# Shaping a minibinder against NrdR

How can a small protein cover an oily patch while satisfying the charges around it? That is the problem posed by this site on NrdR, a transcriptional repressor from Actinomycetes. Leucine, valine and phenylalanine side chains lie among arginines and glutamates, so a binder must match both shape and charge.

The target sequence: MVKRSGVTEPFSRDKVVVGVRRACQGRPVDEDAFQVLAQQVEESIRSTGCAEIASHEVGLAILGPLRELDEVAYLRFASVYRSFSSVEDFEKEILDLRTARAEEAPAEQ

The starting 78-residue minibinder: MSRKEILKEFSEKFKKVETMDELIEVERESFEKAKEDEELELRLKFLGALIFAAKFGFDFKPEEGKKFFEEFVEKLLQ

All structures and effects here come from a predictive model, not from measurement, and real binding may differ. Each design is compared with its parent, the best design so far. Swaps are always in the binder.

## Helices 3 and 4 at the oily patch

What happens when Phe68 to Leu trims a ring from helix 4? Prediction: no real change. Phe68 lies against the target's Phe84, Ser85, Ser86 and Phe90. Leucine lets go of the serines but keeps both rings, which may be all this spot needs. The parent stays.

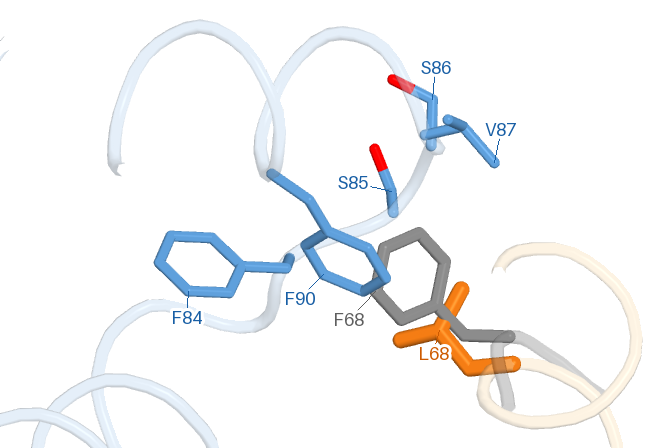
Phe68 to Leu near the target's Phe84 and Phe90, with the old side chain gray, the new one orange and target residues blue. Only one of the repeated predictions is pictured each time, with dashes for its possible hydrogen bonds; the text follows the consensus of the predictions, so the two can differ.

What about Phe46 to Ile in helix 3? Prediction: level with the parent, which is kept. Isoleucine retains the target's Leu75, Phe90 and Ile94 while giving up Phe84 and Glu93, and binder Phe72 picks up target Val87. An aromatic ring seems unnecessary here.

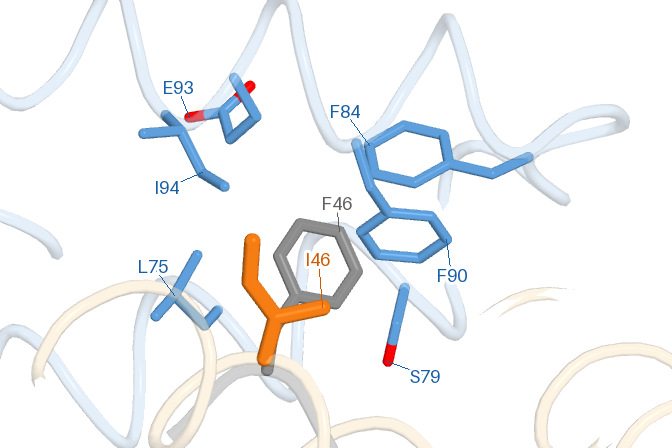
Phe46 to Ile among the target's Leu75, Phe84, Phe90 and Ile94.

How does Ala49 to Leu fare, a turn further along? Prediction: a large loss, and the swap is dropped. Alanine sits against the target's Leu75 and Arg76. Leucine also reaches Ser79 and Phe90, but binder Phe58 and Phe68 lose touch with target Phe77 and Phe84, respectively. The extra bulk probably wedges the surfaces apart.

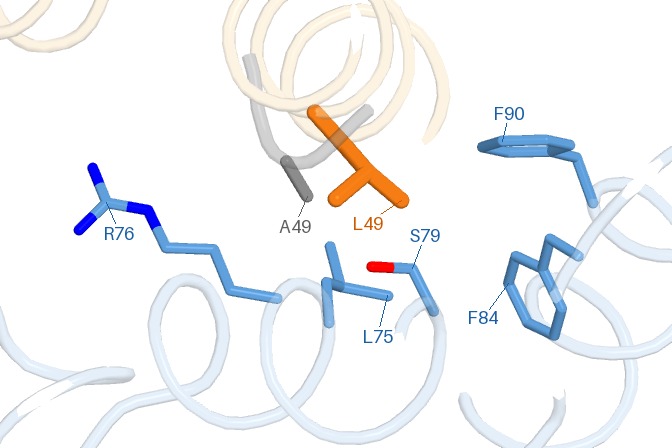
Ala49 to Leu beside the target's Leu75, Arg76 and Ser79.

What follows from Phe46 to Gly with Lys61 to Arg in the loop after helix 3? Prediction: this design comes out ahead and becomes the parent. Glycine only grazes the target's Leu75, Phe90 and Ile94, and position 61 has no lasting contact before or after. Meanwhile, binder Phe72 and Lys75 reach target Glu91, and Lys75 forms a salt bridge with Glu88. Removing the ring may let helix 4 settle differently, though neither swap is tested alone.

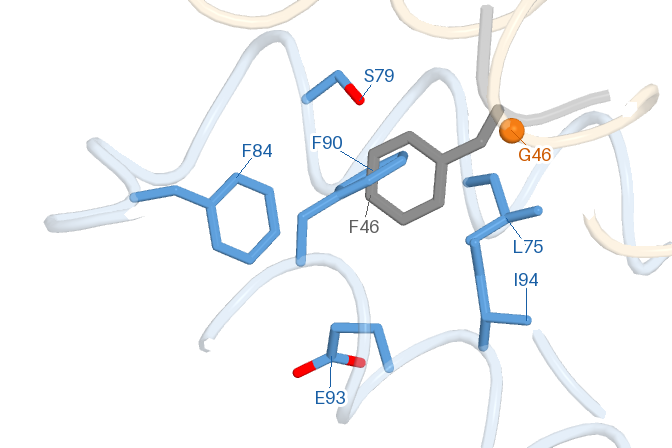
Phe46 to Gly facing the target's Leu75, Phe90 and Ile94.

What does Ala53 to Pro do in helix 3? Prediction: a poorer binder, so alanine stays. Both residues rest on the target's Ser79, so the contacts offer no explanation. Proline lacks the backbone hydrogen that helices use for bonding and may distort this turn.

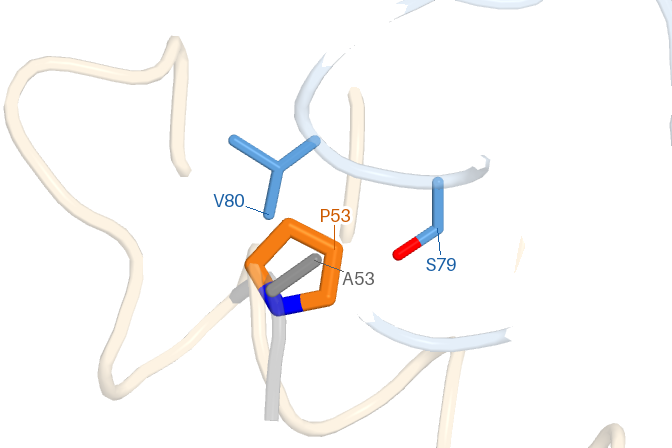
Ala53 to Pro near the target's Ser79 and Val80.

## The loop and helix 4

What comes of Phe58 to Ile in the loop, with Lys75 to Glu in helix 4? Prediction: the pair comes out behind and is discarded. Isoleucine keeps the contact with target Val80. Glutamate, however, trades lysine's salt bridge for a negative charge beside the target's Glu88 and Glu91. Repulsion is a plausible cause, although the loop swap may contribute.

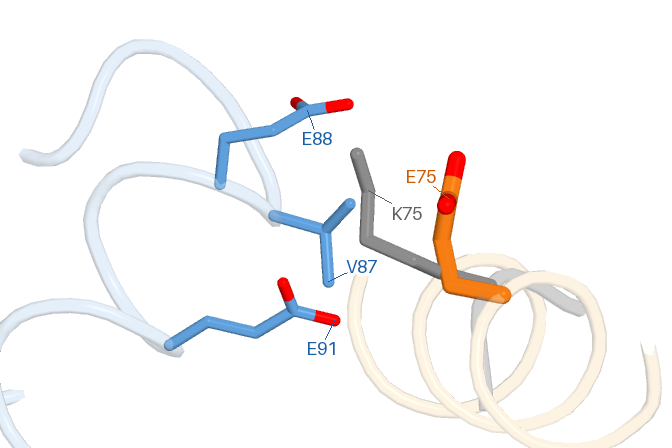
Lys75 to Glu beside the target's Val87, Glu88 and Glu91.

And Glu71 to Val, also in helix 4? Prediction: neither gain nor loss, leaving the parent in place. Either side chain leans on the target's Val87, so this contact appears to need only some carbon surface, whatever the charge.

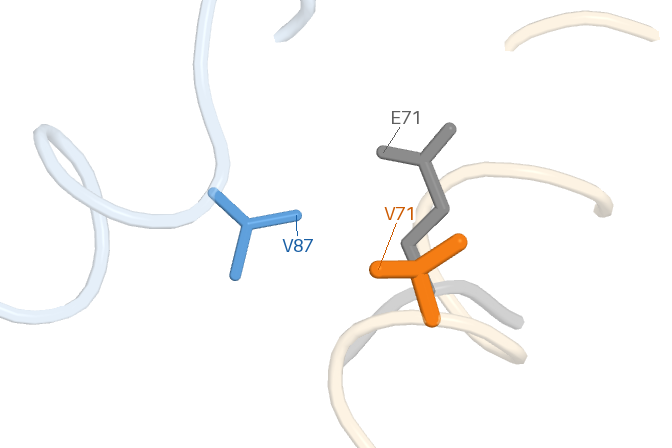
Glu71 to Val against the target's Val87.

## Helix 2 and the rest of the binding face

What if Met20 to Lys in helix 2 joins Leu50 to Gly and Ala53 to Gly in helix 3? Prediction: a much weaker binder is expected, and none of these is kept. Lysine hydrogen-bonds to the target's Gln25, where methionine simply packed. The glycines nearly abandon target Phe90 and Ser79. Lost packing and a floppier helix could be responsible, but the swaps cannot be separated.

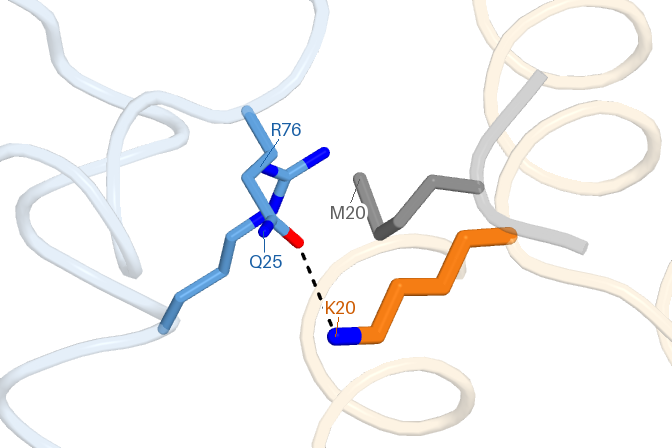
Met20 to Lys near the target's Gln25 and Arg76.

How does Leu50 to Gly do alongside Phe68 to Leu? Prediction: a loss, so the parent stands. Position 50 again all but loses the target's Phe90, while Leu68 keeps Phe84 and shifts from Ser86 to Ser85. Since Phe68 to Leu was neutral in the starting design, the glycine is the likelier cause.

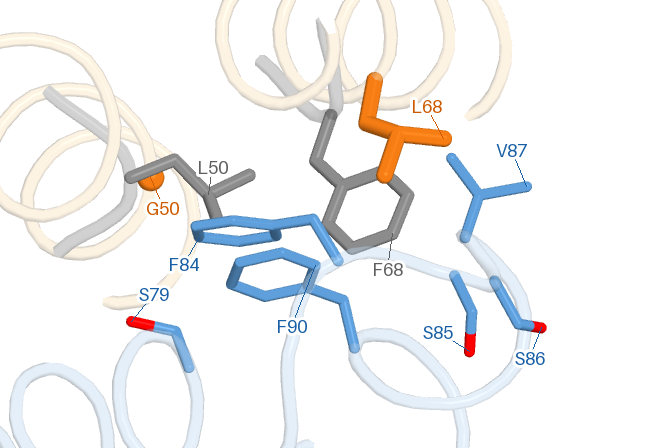
Leu50 to Gly and Phe68 to Leu around the target's Phe84 and Phe90.

What about Ile24 to Val in helix 2, with Glu64 to Ala in helix 4? Prediction: much the same, and the parent remains. The shorter valine still meets the target's Gly26, and position 64 makes no regular contact in either form.

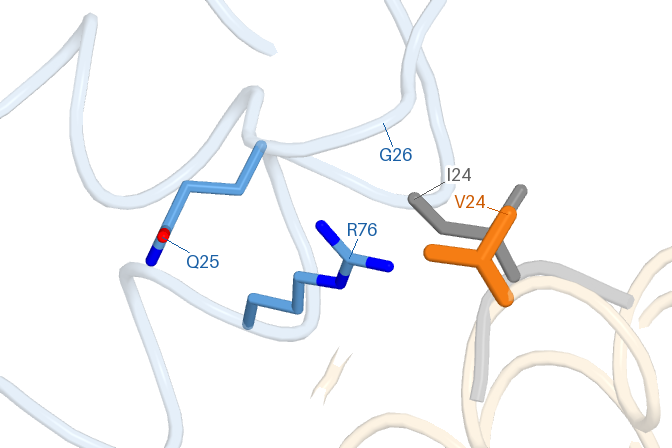
Ile24 to Val near the target's Gln25 and Gly26.

How does helix 2 take Glu27 to Pro? Prediction: the design falls far behind and is set aside. The model can no longer place the binder reliably. Glu27 forms a salt bridge with the target's Arg76, and proline both removes that charge and may disrupt the helix.

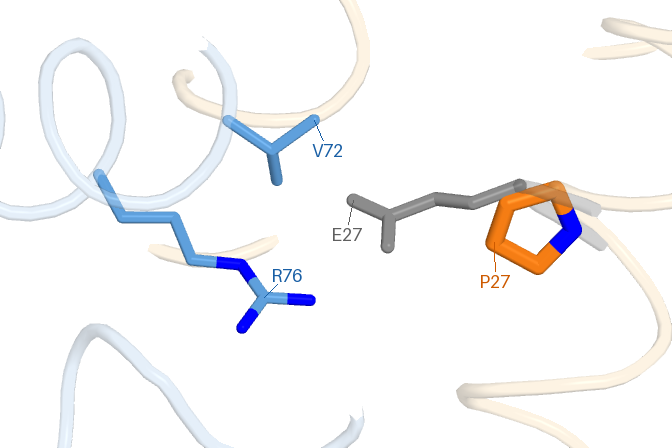
Glu27 to Pro, laid onto the parent's pose near the target's Val72 and Arg76.

What does Ala53 to Arg bring? Prediction: a tie, so alanine is retained. Arginine keeps the target's Ser79, hydrogen-bonds to its backbone and reaches Val80, while binder Phe52 loses Val80. The changes may cancel, but a long, flexible side chain evidently fits.

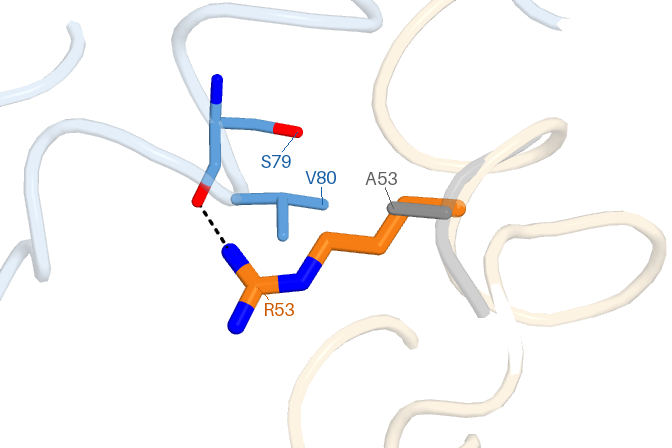
Ala53 to Arg by the target's Ser79 and Val80.

What results from combining Glu27 to Trp, Lys45 to Val and Phe68 to Met? Prediction: a far poorer binder, with no trustworthy placement, and it is dropped. The swaps remove the salt bridges from binder Glu27 to target Arg76 and from binder Lys45 to target Glu71, and replace the ring beside target Phe84. Losing both charge pairs is a reasonable suspect, though no single swap can be blamed.

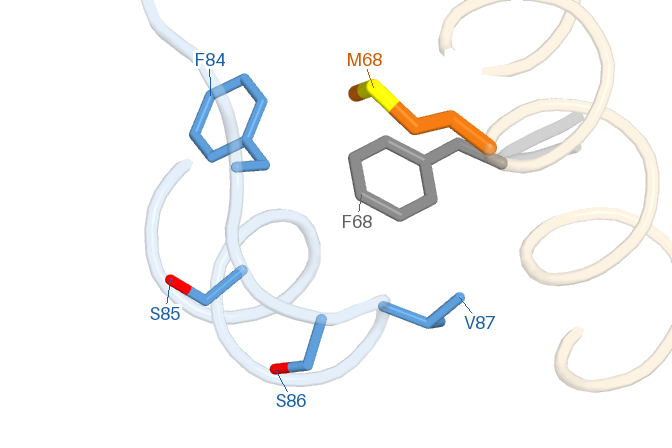
Phe68 to Met, laid onto the parent's pose near the target's Phe84 and Ser86.

## Along helices 3 and 4

What happens with Glu39 to Tyr, early in helix 3? Prediction: a gain, making this the new parent. Glutamate's salt bridge with the target's Arg98 disappears, and tyrosine finds no steady partner. Binder Phe56 gains a backbone hydrogen bond to target Arg22, but the contacts do not clearly explain the result. Binder Glu38 also pairs with Arg98, perhaps making Glu39 dispensable.

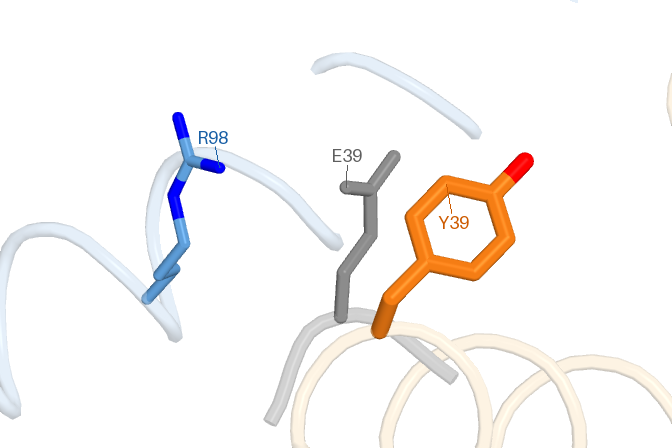
Glu39 to Tyr near the target's Arg98.

What about Leu50 to Ile? Prediction: no appreciable difference, so leucine stays. Isoleucine covers the target's Phe90 as leucine does, and binder Ala53 adds a contact with Phe84. Taken with the glycine designs, this suggests that hydrophobic bulk matters more here than branching.

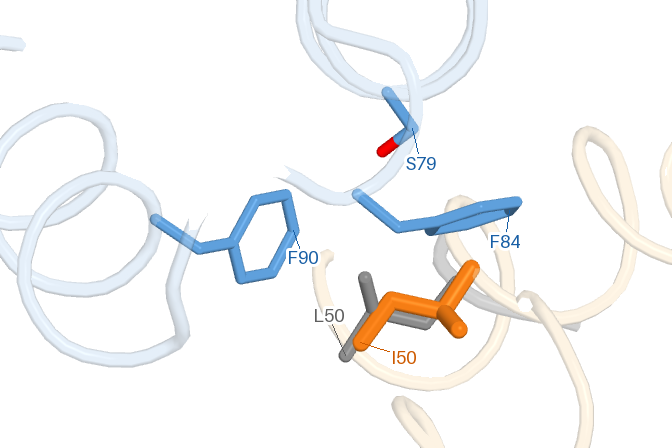
Leu50 to Ile among the target's Ser79, Phe84 and Phe90.

How do Lys15 to Arg in helix 1, Phe68 to Leu and Lys75 to Arg act together? Prediction: a stronger binder is expected, and all three are kept. Position 15 stays out of steady contact. Leu68 holds the target's Phe84 and Ser86 and adds Val87. Arg75 leaves Val87 but forms salt bridges with both Glu88 and Glu91, where lysine bridged only Glu88. Arginine's broad charged tip may suit this acidic pair, though its contribution is not isolated.

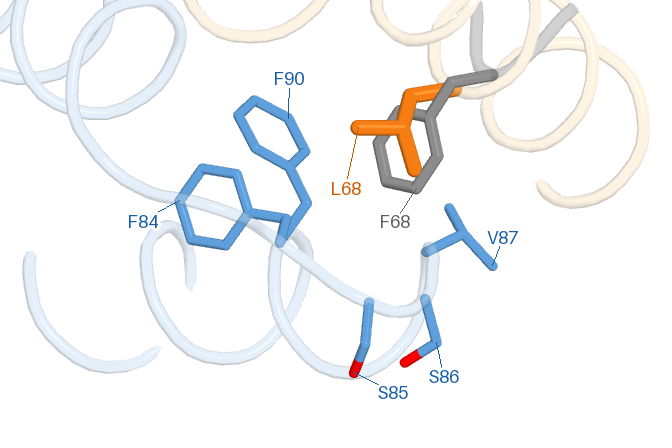
Phe68 to Leu near the target's Phe84, Ser86 and Val87.

## What NrdR wants from a binder

That design is the best overall and is a far better predicted binder than the start. It carries Lys15 to Arg, Glu39 to Tyr, Phe46 to Gly, Lys61 to Arg, Phe68 to Leu and Lys75 to Arg. In its modelled complex, Arg61 hydrogen-bonds to the target's Ser83.

Its sequence: MSRKEILKEFSEKFRKVETMDELIEVERESFEKAKEDEYLELRLKGLGALIFAAKFGFDFRPEEGKKLFEEFVERLLQ

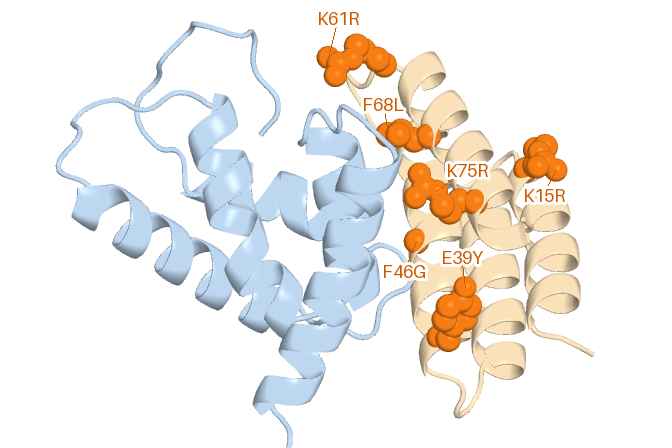
The final complex, with the target pale blue, the binder pale orange and side chains that differ from the start as orange spheres.

At the oily patch, the predictions favor fit over size: small Ala49 against target Leu75 and Arg76, leucine or isoleucine at 50 against target Phe90, and leucine or phenylalanine at 68 against target Phe84. Binder position 46 needs no ring, and 53 accepts alanine or arginine.

Around the patch, they favor opposite charges: Glu27 facing target Arg76, and a positive residue at 75 facing target Glu88 and Glu91. Binder Glu38 also pairs with target Arg98 and Arg101, and binder Lys45 with target Glu71, though neither is tested alone.

The predictions argue against bulk at 49 and proline at 27 or 53. From combined swaps, and so less firmly, they also argue against glycine at 50 and a negative charge at 75.